The target is a polyketide cyclase/dehydrase/lipid transport protein from Pseudonocardiaceae. Its site combines a hydrophobic helical stretch with nearby loops and strands bearing nonpolar side chains and arginines.

Target sequence: MPTPKEPDASGSIHIDASPEQVYSLISDPGVMAELAGEYEGFRWLDGAAEVAPGVRFRGRNRHGFIRWSTTATVTDAAEGEKFAFDVGVGPIRVSRWQYDIEPDGDGCRVVESTWDRRVAPIRVITGVAIGTPDRAGLNKRNIAKTLAGLKQRAEAVTAD

Starting binder, 63 residues with two helices: GLTLAELERGHAAHAEGLRIFLREFREHASPASEEAREDYREMHAFYLAAKRKTRAEIRRARQ

Structure prediction before any mutation:
Amino acid sequence: MPTPKEPDASGSIHIDASPEQVYSLISDPGVMAELAGEYEGFRWLDGAAEVAPGVRFRGRNRHGFIRWSTTATVTDAAEGEKFAFDVGVGPIRVSRWQYDIEPDGDGCRVVESTWDRRVAPIRVITGVAIGTPDRAGLNKRNIAKTLAGLKQRAEAVTAD
Amino acid sequence: GLTLAELERGHAAHAEGLRIFLREFREHASPASEEAREDYREMHAFYLAAKRKTRAEIRRARQ
């Protein structure tokens, strides 16, 4: 599989928690739904019991008054190192999201990255319909919010 | 709010976007799959609503 091109948006943060503790939060879409700015909720598909490549979850998304559903397929589930998934609506490719975790001092550093996989006409229509023609800018702001929430959540668990 | 230019670009892209959407579902989605049918219905409704909203916003901006 070729290496993905540079992400359309990314951000990073240092977290005072182990890579394994942070991975356990990142790989739980219920936790991530609470932290994300556009994600209202999720459900696992196909009776999934474990997080693994090929496992799917369906998400409800929101921006302002606009709502839409997407399906995510996990591509990478490397404990303490990487969690990634491809997002689509049926055969229509939408995006990829990837979390990379590395040791950093006594904790870890998390990089959240996203790639816009929409073809141009679909990207233009959906961006206009949602009222966000600058999807990369929106994603960058949402990444910063998500990472800050992840840090707060992970560090609270560790302090216990 | 979107500018008139952004709205007009979105409106002009609708026909091609709808064509691509219909082709992808025709060629790659299983008609027997309830998940695929649900995705189709939701996206089709989204496209129609987006077209109506964009036309209305263009008319208001031109008034």

All structures and effects on binding here are computed rather than measured. Each variant is compared with the parent sequence, the best design so far. Swaps are always in the binder, and the residues it touches are always the target's.

## Variant 1: positions 9, 13 and 42

The swaps are Arg9 to Lys, Ala13 to Gly and Glu42 to Ser. Arg9 and Ala13, in the first helix, rest on target Val124, while Glu42, in the second, grazes Trp68 and Ser69. The variant ranks worse and is dropped.

Ser42 hydrogen-bonds to the backbone of target Ser69, but positions 9 and 13 leave Val124, and binder Glu16 and Ile20 lose Pro121. Glycine may loosen the first helix, though its effect is not isolated.

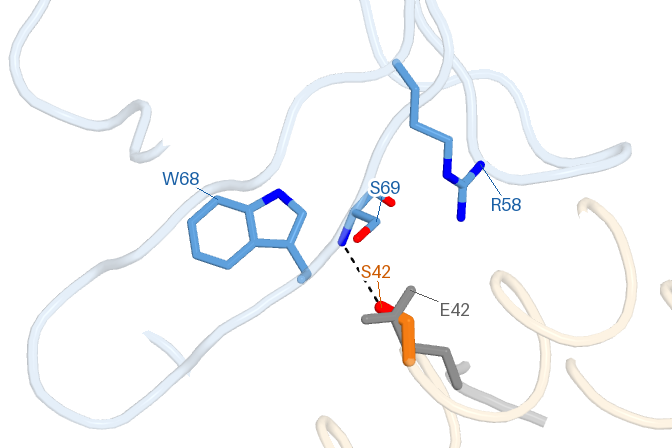
Glu42 to Ser near target Arg58, Trp68 and Ser69, with the old side chain gray, the new one orange and target residues blue. Here and below, any dashes link polar atoms that lie close in one sampled model; only those that persist from model to model count as bonds in the text.

## Variant 2: positions 2, 24 and 53

Leu2 to Ile comes with Glu24 to Gln and Lys53 to Phe. Leu2, near the N-terminus, touches target Val128, Gly131 and Pro133, Glu24 lies against Pro91 and Ile92, and Lys53 hydrogen-bonds to the Ala129 backbone. The set is predicted to impair binding severely.

No reliable pose emerges. Phenylalanine cannot supply lysine's hydrogen bond, which may contribute.

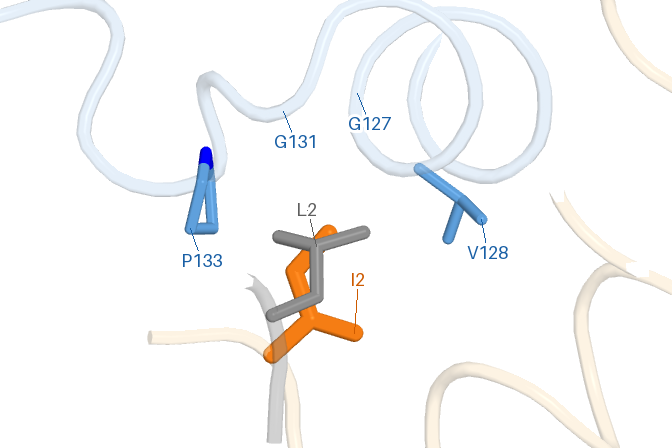
Leu2 to Ile beside target Val128, Gly131 and Pro133.

## Variant 3: positions 14, 24 and 43

Here the swaps are His14 to Ile, Glu24 to Ser and Met43 to Phe. His14 touches target Ile125, Glu24 meets Pro91 and Ile92, and Met43, in the second helix, contacts Val89. This variant is predicted to bind far more tightly and becomes the parent sequence.

Ile14 covers target Val124 and Ile125, Phe43 settles against Ile122 and Ile125, and Ser24 keeps only Pro91. Binder Glu38 also gains a salt bridge to Arg60. Fuller nonpolar coverage of the target helix is the likely benefit, but no single swap can take the credit.

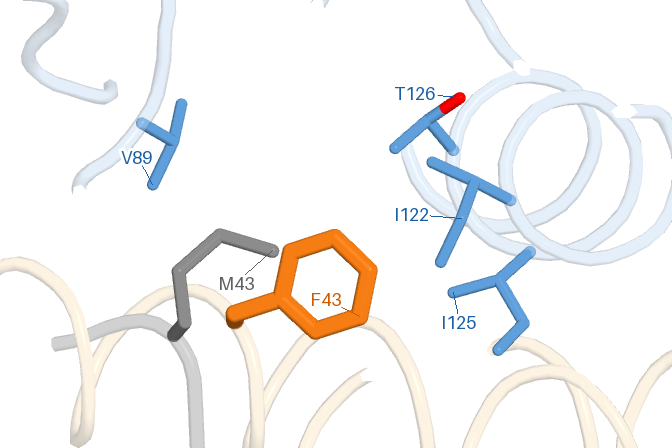
Met43 to Phe among target Val89, Ile122, Ile125 and Thr126.

## Variant 4: positions 20, 35 and 50

Ile20 to Phe joins Glu35 to Asp and Ala50 to Val. Ile20 sits on target Pro121 and Ile122, Glu35 pairs with target Arg43 and leans on Arg58, and Ala50 fits against Ile125 and Val128. By the model, the result is much less likely to bind.

The binder cannot be placed with confidence. Larger side chains may crowd the target helix, and the shorter aspartate may reach its partner poorly.

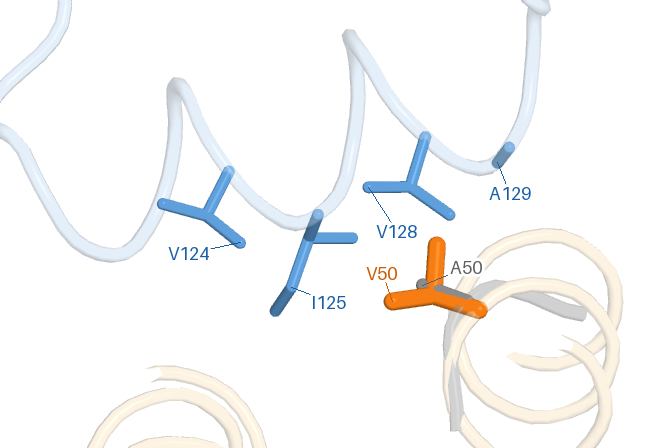
Ala50 to Val, overlaid on the parent's pose, near target Ile125 and Val128.

## Variant 5: positions 17 and 54

Gly17 to Phe and Thr54 to Met add bulk to both helices. Gly17 makes only glancing contact with target Pro121, Ile122 and Ile125, as Thr54 does with Val128. The pair ranks far worse.

There is no dependable complex to inspect. Possibly Gly17 lies too close to the target to leave room for a ring.

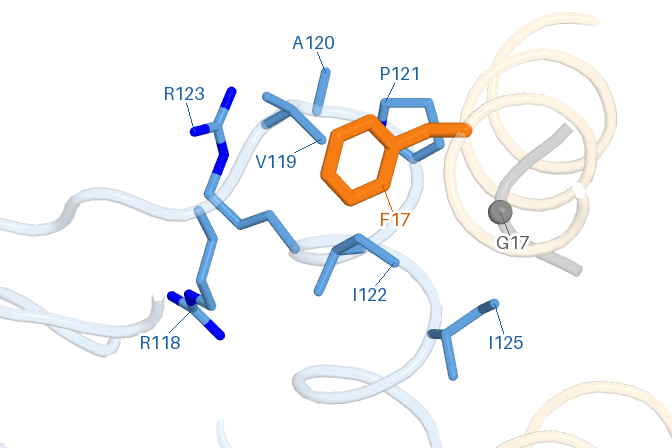
Gly17 to Phe, overlaid on the parent's pose, near target Pro121, Ile122 and Ile125.

## Variant 6: positions 20 and 43

This variant takes Ile20 to Met and Phe43 to Ile. Both old residues touch target Ile122, with Ile20 also on Pro121 and Phe43 on Ile125. The swaps are predicted to diminish binding sharply.

The pose is uncertain. Both replacements are nonpolar, which suggests that shape matters here as well as hydrophobicity.

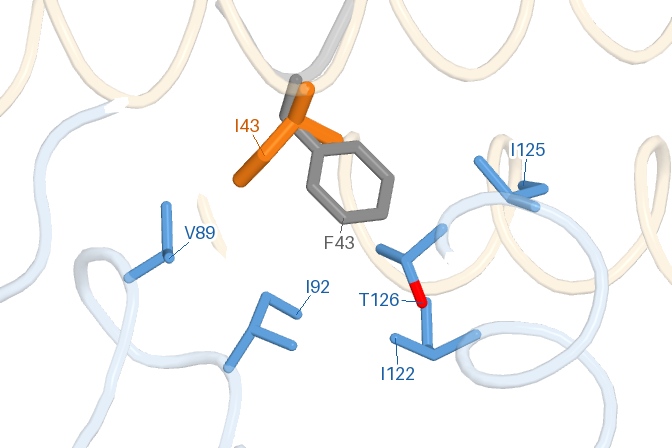
Phe43 to Ile, overlaid on the parent's pose, near target Val89, Ile122 and Ile125.

## Variant 7: position 30

Ser30 to Asp alters the loop between the binder's helices, where serine has no lasting contact with the target. It ranks better and is carried forward.

Asp30 also stays clear of the target, so contacts do not explain the gain. It might steady the turn, or add charge that complements the site's arginines from a distance.

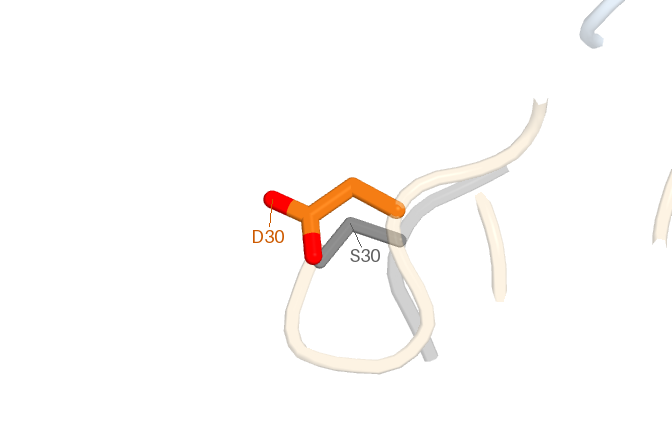
Ser30 to Asp, with no target residue close enough to draw.

## Variant 8: positions 42 and 50

Glu42 to Ser and Ala50 to Gly trim the second helix. Glu42 now forms a salt bridge with target Arg60, touches Trp68 and hydrogen-bonds to the Ser69 backbone, while Ala50 meets Ile125 and Val128. The variant is predicted to bind much more weakly.

Ser42 retains Trp68 and Ser69 but loses the salt bridge, and Gly50 only skims the target. Lost charge pairing, thinner packing and glycine's flexibility could all contribute.

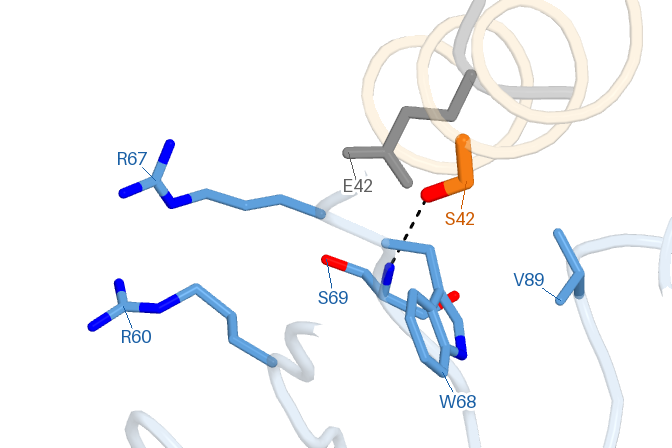
Glu42 to Ser beside target Arg60, Trp68 and Ser69.

## Variant 9: positions 14, 35 and 49

The swaps are Ile14 to Phe, Glu35 to Asn and Ala49 to Ile. Ile14 covers target Val124 and Ile125, Glu35 rests on Arg58, and Ala49 just reaches Ala129. Together they are predicted to impair binding greatly.

The contacts do not show why: Phe14 keeps the same partners, Asn35 hydrogen-bonds to target Arg43 and Arg58, and Ile49 engages Ala129. Binder Ala13 does lose Val124, so the ring may displace its neighbor, and removing an acid near arginines may also cost something.

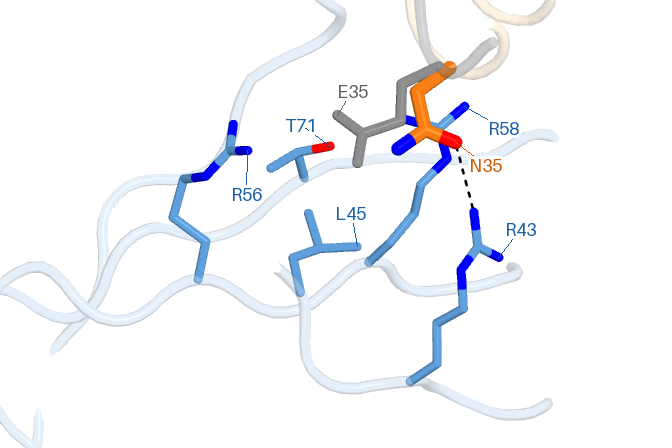
Glu35 to Asn near target Arg43, Leu45, Arg56 and Arg58.

## Variant 10: positions 24 and 49

Ser24 to Glu restores the starting residue and is paired with Ala49 to Ile. Ser24 touches target Pro91, and Ala49 brushes Ala129. This pair is predicted to boost binding, and both swaps enter the parent sequence.

Glu24 spans target Pro91 and Ile92, and Ile49 sits against Ala129. Longer side chains probably bury more surface, though their shares are unknown. Ile49 now looks an unlikely cause of the previous variant's drop.

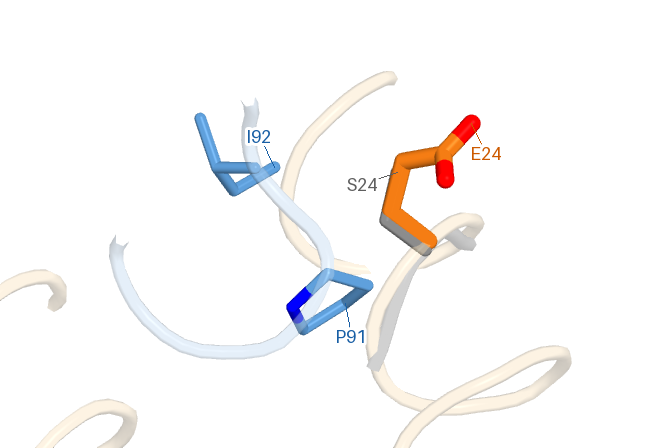
Ser24 to Glu beside target Pro91 and Ile92.

## Variant 11: position 47

Tyr47 to Asn replaces a ring in the second helix that lies against target Ile125. The model makes this variant less likely to bind.

Asn47 scarcely reaches Ile125. A short polar side chain presumably leaves that hydrophobic residue less well covered.

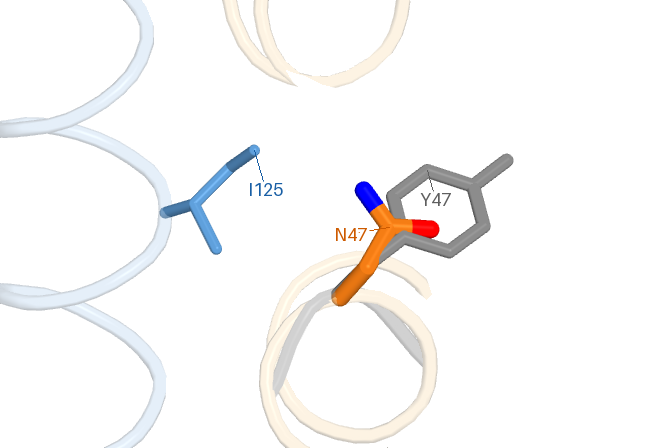
Tyr47 to Asn beside target Ile125.

## Variant 12: positions 39 and 46

Asp39 to Gln accompanies Phe46 to Tyr. Asp39 forms a salt bridge with target Arg58, touches Val89 and hydrogen-bonds to the Gly90 backbone. Phe46 nestles among target Ile66, Trp68, Ala129 and Ile130. The combination ranks much worse.

Gln39 keeps the Gly90 bond and adds another to Thr71, but the salt bridge is gone. Tyr46 holds Ile66 and bonds to the Arg67 backbone while leaving its other partners. The new hydrogen bonds apparently cannot repay the lost charge pairing and burial.

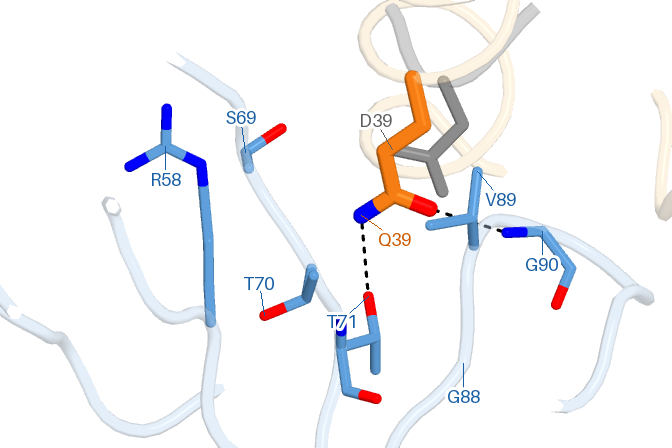
Asp39 to Gln near target Arg58, Thr71, Val89 and Gly90.

## Variant 13: position 49

Ile49 to Met changes a side chain resting on target Ala129. Predicted binding is about the same, and the parent sequence keeps isoleucine.

Met49 makes the same contact, suggesting that either nonpolar shape serves here.

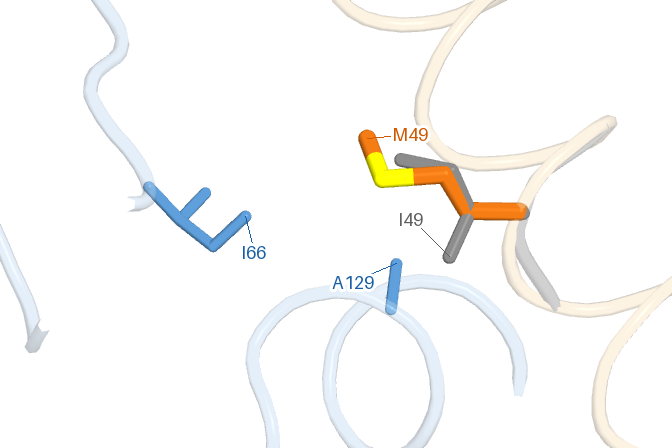
Ile49 to Met near target Ile66 and Ala129.

## Variant 14: position 15

Ala15 to Arg puts a charge on the first helix, where alanine has no persistent target partner. The variant ranks about level with the parent sequence and is not kept.

Arg15 finds no partner either, which probably explains the indifference.

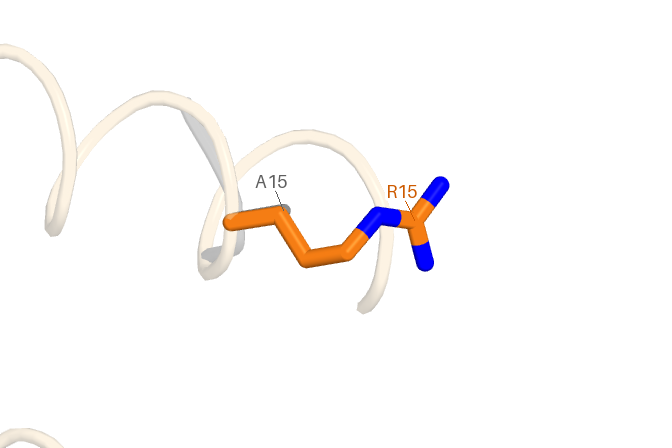
Ala15 to Arg, with no target residue near enough to show.

## Variant 15: positions 35 and 43

The swaps are Glu35 to Arg and Phe43 to Arg. Glu35 pairs with the target's Arg43 and touches Arg58, while the binder's Phe43 lies on Ile122, Ile125 and Thr126. By the model, this variant is far less likely to bind.

No convincing pose is found. Position 35 would plausibly repel the target's arginines, and position 43 would bury a charge against a largely nonpolar surface.

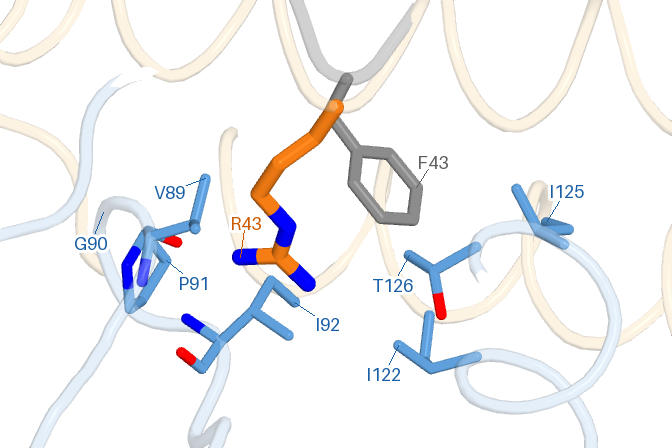
Binder Phe43 to Arg, overlaid on the parent's pose, near target Ile122, Ile125 and Thr126.

## Variant 16: positions 14, 17 and 38

Ile14 to Tyr is combined with Gly17 to Leu and Glu38 to Leu. Ile14 contacts target Val124 and Ile125, Gly17 grazes Pro121, Ile122 and Ile125, and Glu38 forms salt bridges with Arg58 and Arg60. The set is predicted to diminish binding greatly.

The binder shifts. Tyr14 keeps only Ile125, Leu17 meets Ile92 and Ile122, and Leu38 has no stable partner, while binder Glu16 and Ile20 leave Pro121. Added bulk may push the first helix aside, with the lost salt bridges adding to the cost.

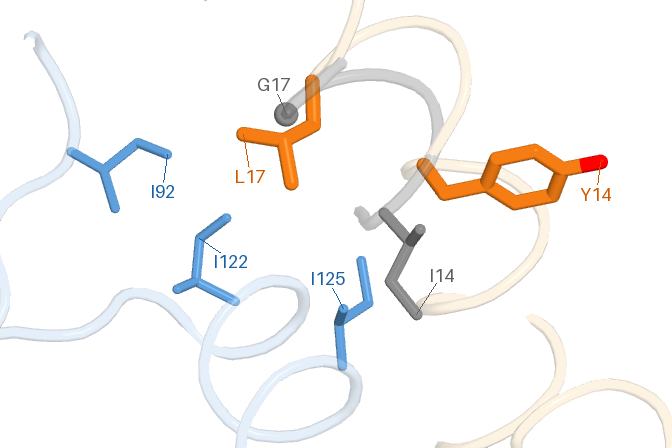
Ile14 to Tyr and Gly17 to Leu near target Ile92, Ile122 and Ile125, with the old binder overlaid on the new pose.

## What the predictions favor

The best design is variant 10, which ranks far better than the start. It carries His14 to Ile, Ser30 to Asp, Met43 to Phe and Ala49 to Ile, and its interface is confidently predicted.

Final sequence: GLTLAELERGHAAIAEGLRIFLREFREHADPASEEAREDYREFHAFYLIAKRKTRAEIRRARQ

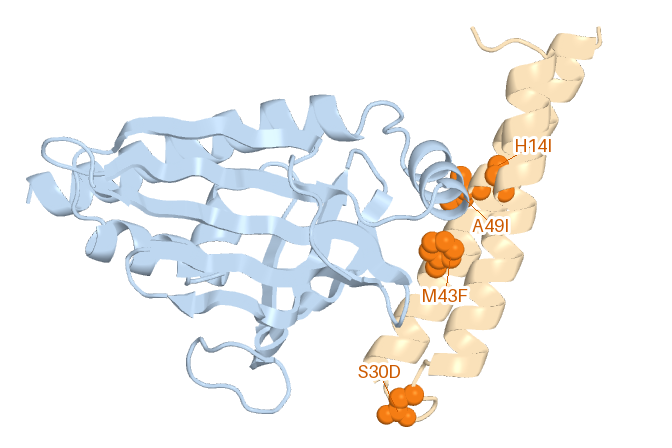
The final complex, with the target pale blue, the binder pale orange and side chains that differ from the start as orange spheres.

The predictions favor a closely fitted nonpolar face against the target helix from Pro121 to Ile130. The binder supplies isoleucines at 14 and 20, aromatic rings at 43, 46 and 47, and isoleucine or methionine at 49, with small Ala13, Gly17 and Ala50 between them. Binder Glu24 and Phe25 cover target Pro91 and Ile92, and Lys53 hydrogen-bonds to the target helix's backbone.

They also favor acids at binder positions 35, 38, 39 and 42, facing target Arg43, Arg58 and Arg60, and aspartate at 30 in the loop. They argue against removing or reversing those charges, adding bulk at 17, putting rings at 14 or 20, replacing Ala13 or Ala50, and making the aromatic positions more polar. Of these cautions, only the one about Tyr47 rests on a lone swap, and the rest are inferred from combinations.